Target, the putative transcriptional regulator Nlp from Gammaproteobacteria: MADLDWHNAKIIAELRMKAQKSLRQLSEENELSPNTLAQALQRPYPKAERIIAAAIGVSPQTIWPSRYNTDGSTSRRKGKRSIAKSNPDYIAIEYKGGKK

Starting binder, a nanobody (VHH): QVQLVESGGGSVQAGGSLRLSCAASGSIDTILTMGWFRQAPGKEREGVAALNDVFDRTYYANSVKGRFTVSLDNAKNTVYLQMNSLKPEDTALYYCAATNIVSRTRFLESRVKYWGQGTQVTVSA

Co-folded model of the target and the binder:
Amino acid sequence: MADLDWHNAKIIAELRMKAQKSLRQLSEENELSPNTLAQALQRPYPKAERIIAAAIGVSPQTIWPSRYNTDGSTSRRKGKRSIAKSNPDYIAIEYKGGKK
Amino acid sequence: QVQLVESGGGSVQAGGSLRLSCAASGSIDTILTMGWFRQAPGKEREGVAALNDVFDRTYYANSVKGRFTVSLDNAKNTVYLQMNSLKPEDTALYYCAATNIVSRTRFLESRVKYWGQGTQVTVSA
Repeated sequence: MADLDWHNAKIIAELRMKAQKSLRQLSEENELSPNTLAQALQRPYPKAERIIAAAIGVSPQTIWPSRYNTDGSTSRRKGKRSIAKSNPDYIAIEYKGGKK
Repeated sequence: QVQLVESGGGSVQAGGSLRLSCAASGSIDTILTMGWFRQAPGKEREGVAALNDVFDRTYYANSVKGRFTVSLDNAKNTVYLQMNSLKPEDTALYYCAATNIVSRTRFLESRVKYWGQGTQVTVSA
């Protein structure tokens, strides 16, 4: 294998070591369906790659060098966004009452 | 290990404008959302504005919508808060905040990983 992409097992292990999370947990924490981030293990998915890499503490190019141009941009960046349901411009403070 | 350094706070008369800046340094690749919170005397800290760099979204509290604008200069890794039409109610300590989590619908205080020191904004009648 000529590319330097991390093996999926390494990605999962690093996420456990650095963030103490599974991909499912990280997906849910980022308000995504549980299996969304795992799709980046199988094919280019730049937004998911950024989320995984940020949780590990490295750049996406460190994990998947084959998916990025030499300047760090992705050749697969889409013109159309896959956008979560957008609400009006609005910031919510997490409910302070919390659970016990 | 991200450091956030705020500037631009100060005193201004009602109707005036200020621009806050927050420069990020360190492991900035791990920052996915940056924004601003504020805490007025006797009140709880509240979110003001945020920018999500993954989905290119901006978010504003209803009390500031139309008056405040958040923006990002990627070349300088700096987020700005342009505050126009300031009111005495905007008087608060303003904090820069950053997280390694994408909030697709909101920027939650419990998810903030890095805080700035706070910069005071005072708006006199």

The site on the target comprised the helical residues Glu28, Glu29, Asn30, Lys47, Arg50, Ile51, Ala54 and Ala55, and the loop residues Glu31, Leu32, Gly57, Val58 and Ser59. At the start, the binder's CDR1 lay against the target's Arg50 to Ser59 stretch, CDR2 met Lys47 and Arg50, and CDR3 ran along Glu29 to Leu32. Further contacts reached the target's C-terminal tail. Numbering is sequential along each chain, not by an antibody scheme. All structures and binding outcomes here were predicted by a model, and none was measured experimentally.

The first design carried F55L/N100Y. The binder's Phe55, in CDR2, had rested against the target's Lys47, and Asn100, in CDR3, had only grazed Ala54 and Ala55. Against the starting binder, predicted binding was far weaker. No reliable pose emerged. Losing the aromatic ring or crowding the alanines with a tyrosine could each have been responsible, and the two effects could not be separated.

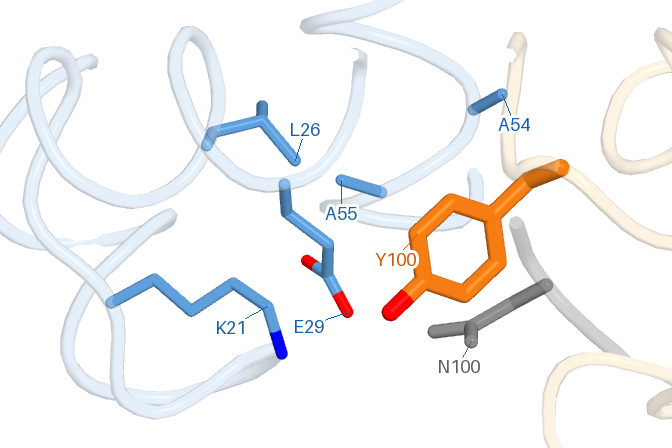
N100Y near the target's Glu29, Ala54 and Ala55, with the old side chain in gray, the new one in orange and target residues in blue. Each close-up shows one of several predicted models, with close polar atoms joined by dashes; the discussion ignores those that don't recur across predictions.

R57K changed a CDR2 arginine that had no consistent contact with the target. With it introduced, binding was predicted to stay about the same. Lys57 formed a salt bridge with the target's Asp89, but the pose moved, and the binder lost the backbone hydrogen bond from Tyr60 to Ile91 and the contact of Leu108 with Glu94. The design seemed to have traded one hold on the tail for another.

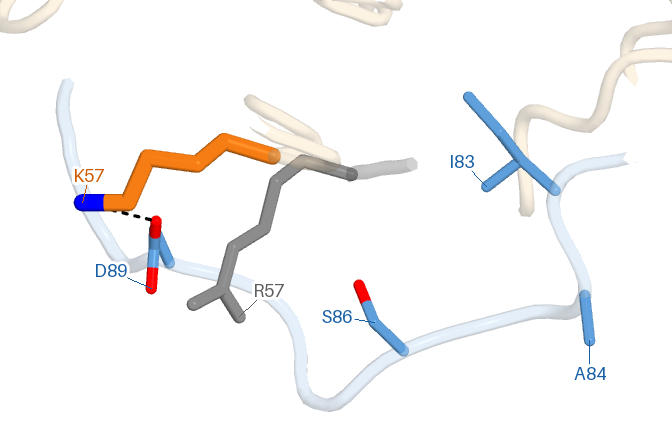
R57K with the target's Ile83, Ala84, Ser86 and Asp89.

L108M replaced the CDR3 leucine that lay against the target's Glu94. The computed result was parity with the best design so far. In a shifted pose, Met108 only brushed Glu94, which suggested that this tail contact contributed little.

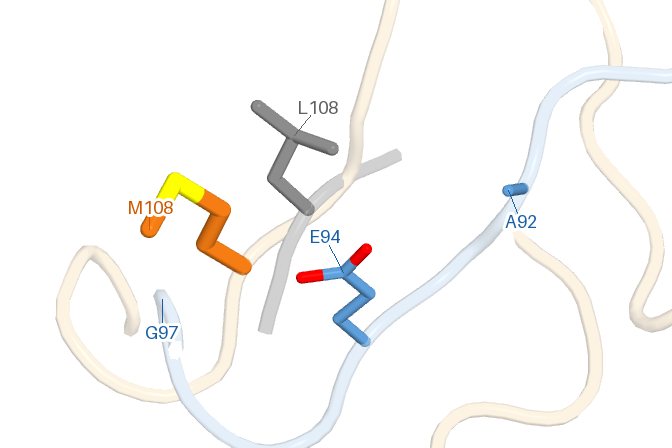
L108M with the target's Ala92, Glu94 and Gly97.

L32N altered the binder's CDR1 leucine, which sat against the target's Arg50, Ile51 and Ala54. The prediction marked it as a much worse binder. The model could not place it with confidence. Ile51, Ala54 and the aliphatic stem of Arg50 form a largely nonpolar patch, where an amide would probably pay for shedding water without finding good partners.

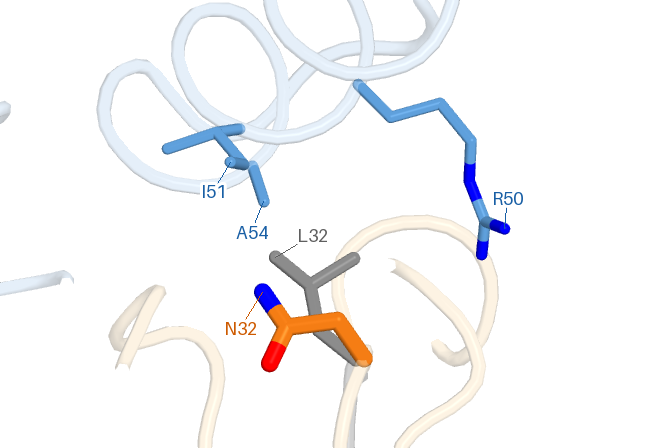
L32N laid onto the earlier design's pose, with the target's Arg50, Ile51 and Ala54.

I31R/S110I paired edits in two loops. The binder's Ile31, in CDR1, had lightly touched the target's Arg50, while Ser110, in CDR3, had no lasting contact. Compared with the best design so far, modelled binding was far weaker. There was no dependable pose to inspect. A new positive charge near Arg50 might have been repelled, though either edit could also have disturbed the shape of its loop.

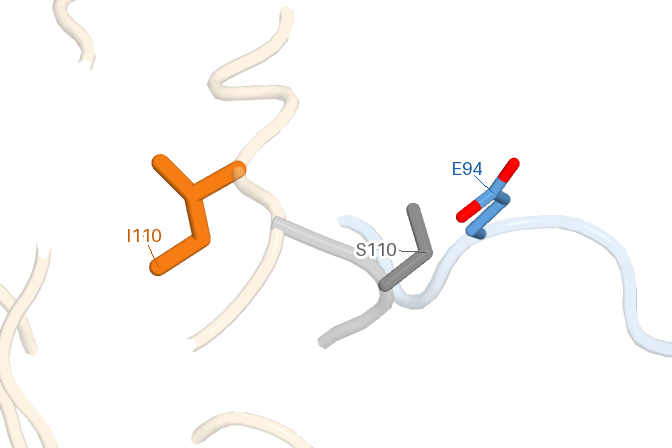
S110I laid onto the earlier design's pose, with the target's Glu94.

D53H removed the CDR2 aspartate that held the target's Arg50 through both a salt bridge and a backbone hydrogen bond. With histidine there, binding was expected to weaken. His53 kept only the backbone bond, the pose shifted, and the binder's Tyr60 lost its bond to Ile91. The likely cost was a bulkier side chain that offered Arg50 no polar contact of its own.

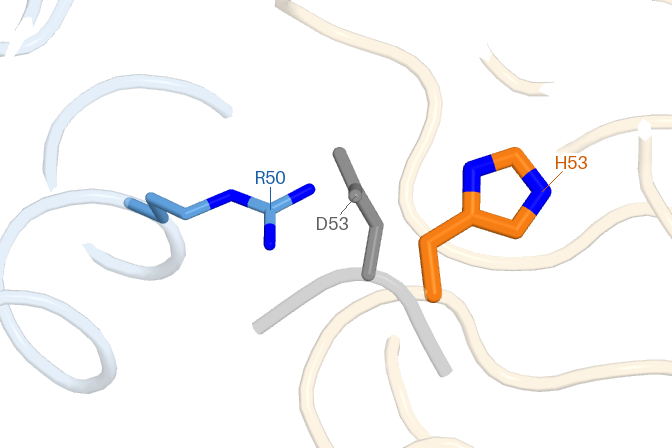
D53H with the target's Arg50.

L32F put an aromatic ring in place of the binder leucine that met the target's Arg50, Ile51 and Ala54. The predicted result was a large loss relative to the best design so far. No convincing complex was found. Phenylalanine is also hydrophobic, so the trouble was probably a ring too large and rigid for the space.

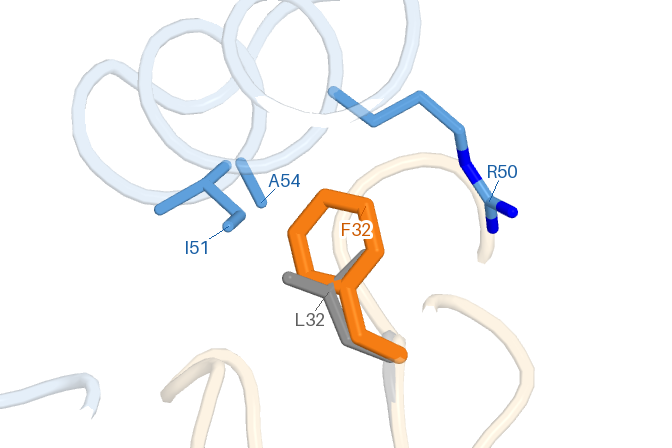
L32F laid onto the earlier design's pose, with the target's Arg50, Ile51 and Ala54.

L32V shortened the same binder leucine on the same target patch. It was logged as, by prediction, a much worse binder. The pose was again uncertain. Valine is shorter and branches next to the backbone, so it may have failed to reach the surface that leucine covered.

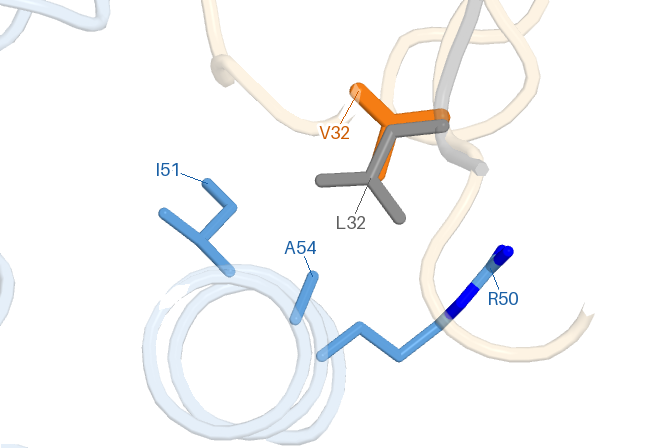
L32V laid onto the earlier design's pose, with the target's Arg50, Ile51 and Ala54.

D53L made the binder's salt-bridge partner for the target's Arg50 nonpolar. Set against the best design so far, it was predicted to bind more weakly. In a shifted pose, the backbone of Leu53 hydrogen-bonded to Arg50 and Arg81, and the bond from the binder's Tyr60 to Ile91 disappeared. As with histidine, backbone bonding apparently could not make up for a side chain that no longer engaged Arg50.

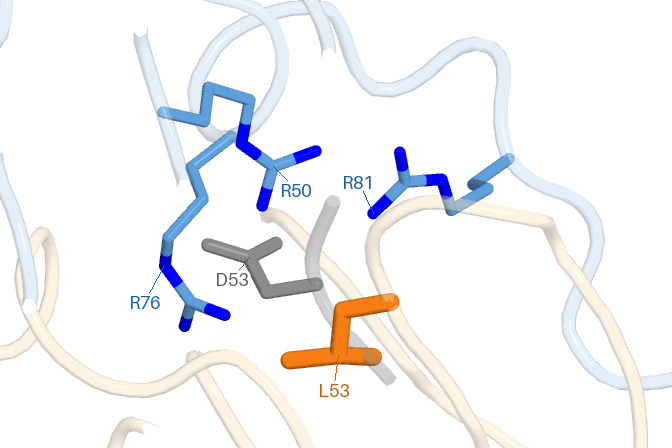
D53L with the target's Arg50, Arg76 and Arg81.

R57S trimmed the CDR2 arginine that had no regular partner on the target. With this edit in the binder, binding was predicted to improve, and it became the best design so far. Ser57 made no steady contact either. The pose moved, the binder's Tyr59 and Tyr60 let go of the target's Ile91, and Arg104 stopped packing against Glu31. These contacts did not explain the gain. Since lysine had been neutral here, removing a long positive side chain near a basic stretch of the target may have helped.

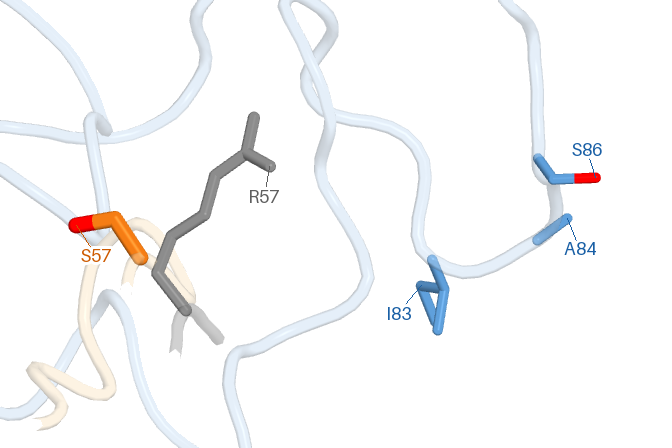
R57S with the target's Ile83, Ala84 and Ser86.

L32N was then made on the Ser57 background, where the binder's leucine still lay against the target's Arg50, Ile51 and Ala54. The computed outcome was a large loss relative to the best design so far. Once more no trustworthy pose appeared, so the apparent need for a well-fitted nonpolar side chain had survived the change in pose.

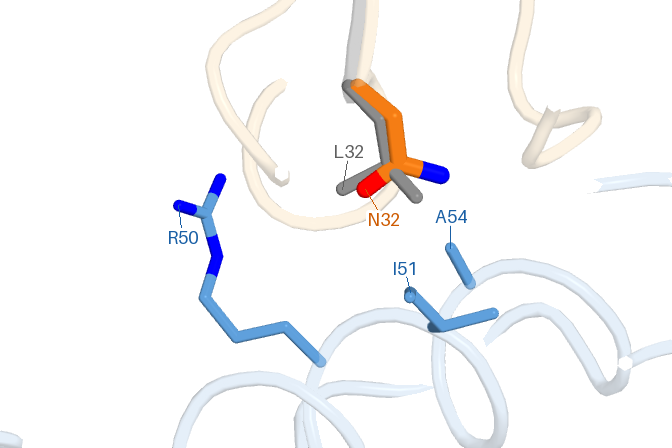
L32N in the Ser57 binder, laid onto the earlier design's pose, with the target's Arg50, Ile51 and Ala54.

R104H replaced a CDR3 arginine that hydrogen-bonded to the backbone of the target's Glu31. The prediction marked it as probably a neutral change, and it was not kept. His104 bonded to Glu31 through its own backbone and lay against Glu31 and Ile91. As the pose adjusted, the binder's Phe55 gained contact with Ile51 and Val102 stopped packing on Asn30. Arginine itself seemed dispensable while the loop stayed attached to Glu31.

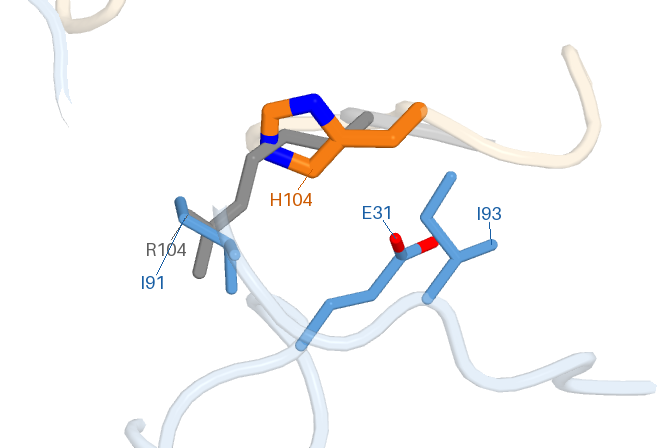
R104H, with the old binder laid onto the new pose, beside the target's Glu31, Ile91 and Ile93.

V102L lengthened a CDR3 valine that nestled against the target's Asn30 and Ile51 and made a backbone hydrogen bond to Asn30. Versus the best design so far, predicted binding was far weaker. Leu102 kept its Asn30 contacts but lost Ile51 as the binder shifted. New contacts from the binder's Thr30 to Val58 and from the Ile31 backbone to Arg50 did not compensate. The compact valine probably fitted between Asn30 and Ile51 in a way leucine could not.

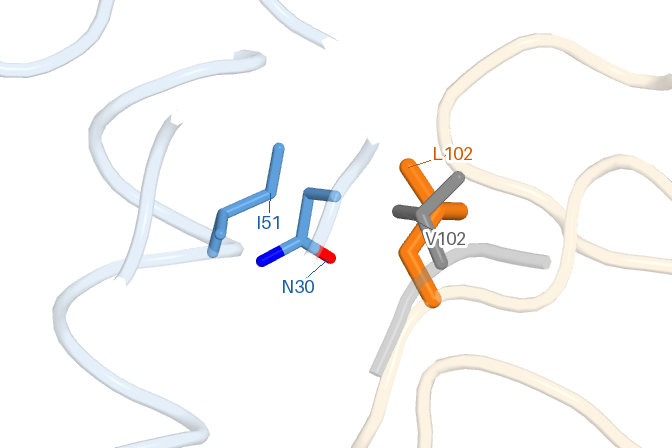
V102L with the target's Asn30 and Ile51.

V54R changed the CDR2 valine that rested on the target's Lys47. With arginine introduced, binding was expected to weaken sharply. The model settled on no reliable pose. A long positive side chain beside Lys47 and Arg50 would plausibly bring both repulsion and crowding, whereas valine could lie along the lysine's hydrocarbon stem.

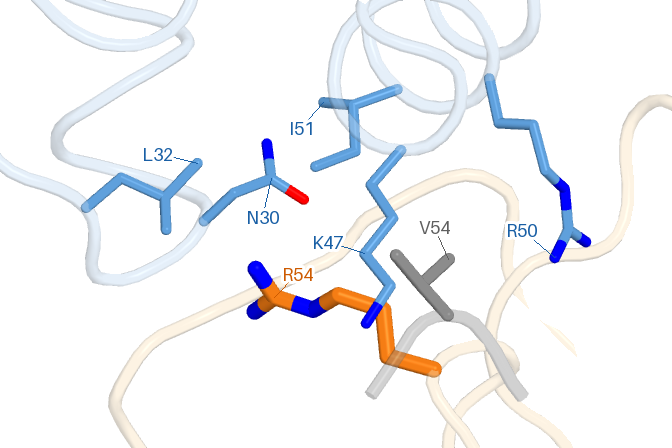
V54R laid onto the earlier design's pose, with the target's Lys47, Arg50 and Ile51.

R111Y replaced a CDR3 arginine that donated a hydrogen bond to the backbone of the target's Glu29. The modelled result was parity with the best design so far, so Arg111 stayed. Tyr111 only skimmed Glu29. In the shifted pose the binder's Arg106 gained a salt bridge with Glu31, while Thr30 and Asn100 lost their contacts with Ala54, and these changes may have roughly cancelled.

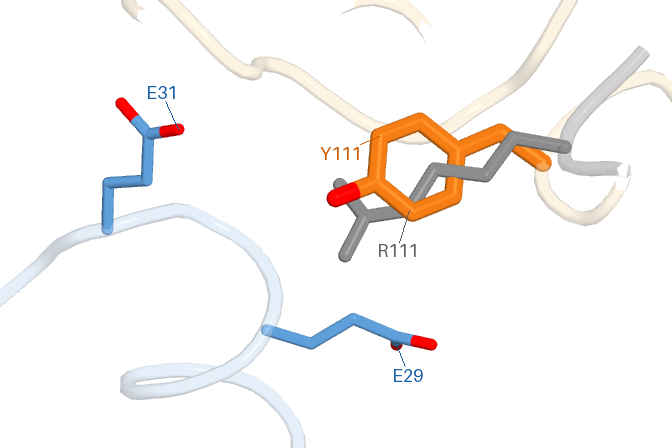
R111Y with the target's Glu29 and Glu31.

L32D placed a negative charge where the binder's leucine met the target's Arg50, Ile51 and Ala54. It went down as a much worse binder in the prediction. No confident placement was obtained. Although Arg50 was close enough to suggest a salt bridge, burying a carboxylate against Ile51 and Ala54 probably cost more than any such pairing could repay.

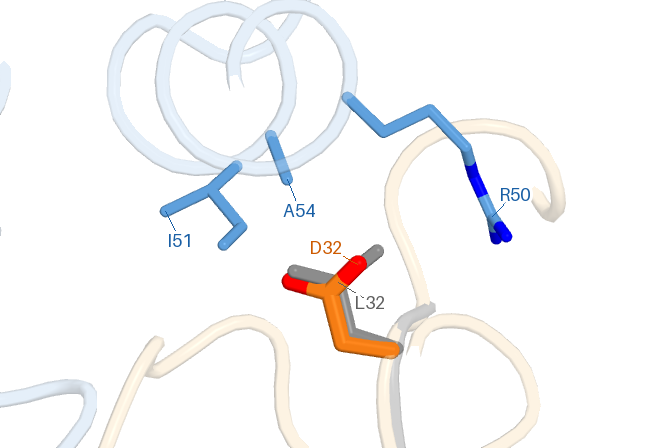
L32D laid onto the earlier design's pose, with the target's Arg50, Ile51 and Ala54.

D53S/R104K edited CDR2 and CDR3 together. The binder's Asp53 had held the target's Arg50 by a salt bridge and a backbone hydrogen bond, and Arg104 had bonded to the backbone of Glu31. Against the best design so far, predicted binding was stronger, and both edits were carried forward. Ser53 kept the backbone bond and replaced the salt bridge with a hydrogen bond to Arg50, while Lys104 preserved the bond to the Glu31 backbone. Neither edit could be credited alone. Taken with the histidine and leucine results, this suggested that position 53 needed a small polar partner for Arg50, though not necessarily a charged one.

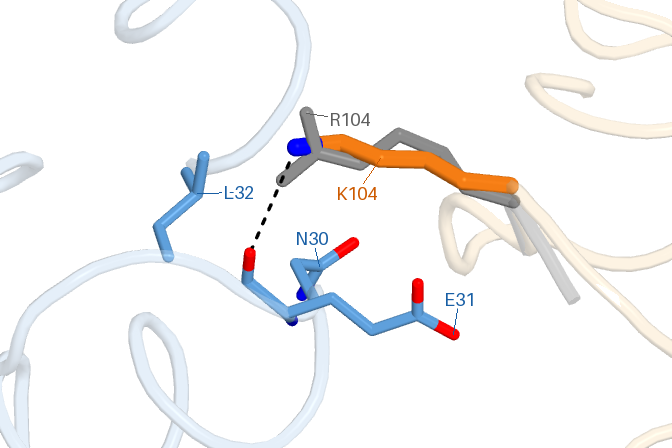
R104K with the target's Asn30, Glu31 and Leu32.

L32V/N100E came next. The binder's Leu32 now lay against the target's Ile51 and Ala54, and Asn100 touched Ala54 and hydrogen-bonded to its backbone. With both edits introduced, binding was predicted to fall steeply. The pose could not be established. L32V alone had done the same on an earlier background and may have been enough here. Glutamate cannot donate a hydrogen bond as asparagine does, but its own effect was not isolated.

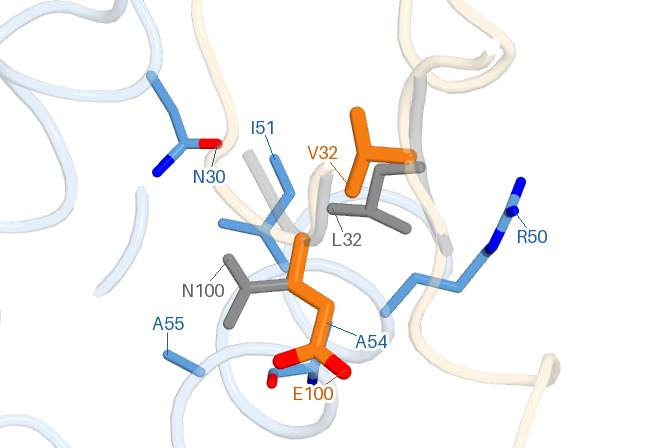
L32V/N100E laid onto the earlier design's pose, with the target's Asn30, Arg50, Ile51, Ala54 and Ala55.

F107W enlarged a CDR3 aromatic residue that had no persistent contact with the target. The computed result was a gain over the best design so far, and the edit was kept. Trp107 made no steady target contact either, but the binder's Thr105 gained a backbone hydrogen bond to the target's Glu31, and Arg106 packed against that glutamate and formed a salt bridge with it. The larger ring may have acted indirectly, holding CDR3 in a shape that presented its neighbours to Glu31.

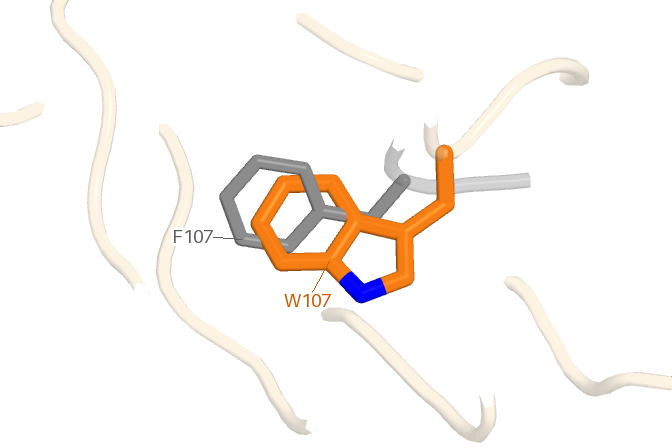
F107W, with no target residue close enough to be drawn.

The best design overall carried D53S/R57S/R104K/F107W. It was predicted to bind far better than the starting nanobody, with a confidently modelled interface.

Final binder: QVQLVESGGGSVQAGGSLRLSCAASGSIDTILTMGWFRQAPGKEREGVAALNSVFDSTYYANSVKGRFTVSLDNAKNTVYLQMNSLKPEDTALYYCAATNIVSKTRWLESRVKYWGQGTQVTVSA

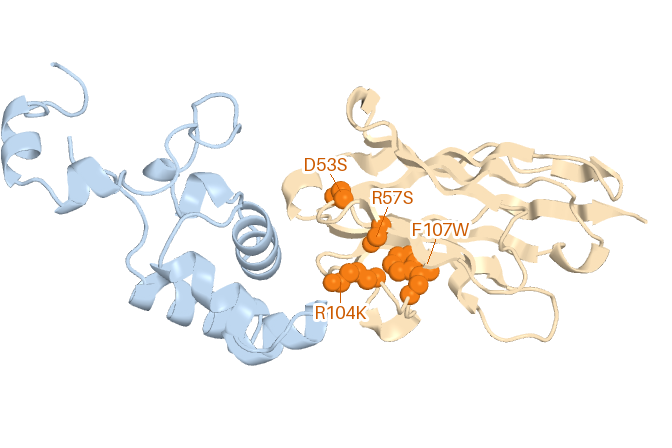
The whole final complex, with the target in pale blue, the binder in pale orange and the side chains that differ from the start as orange spheres.

The predictions favored a binder that covered the nonpolar patch at the target's Ile51 and Ala54 with closely fitted aliphatic side chains. That meant leucine at binder position 32, where asparagine, aspartate, valine and phenylalanine all brought large predicted losses, and valine rather than leucine at 102. Beside the target's Lys47, the favored design kept Val54 and Phe55, and it offered Arg50 a small polar side chain at 53. Binder Asn100 bonded to the backbone of Ala54, though it was never varied alone.

On the other side of the site, the predictions favored a CDR3 that hydrogen-bonded through its backbone to the target's Asn30 and Glu31. Binder Lys104, Thr105 and Arg106 gathered around Glu31, with tryptophan preferred at 107 outside the contact surface. Positions 104, 108 and 111 tolerated the substitutions tried, serine was preferred to a long basic residue at 57, and contacts with the target's tail appeared expendable. The changes to avoid were polarity or altered size at 32, extra length at 102, histidine or leucine at 53, and a bulky positive side chain facing the target's Lys47 and Arg50.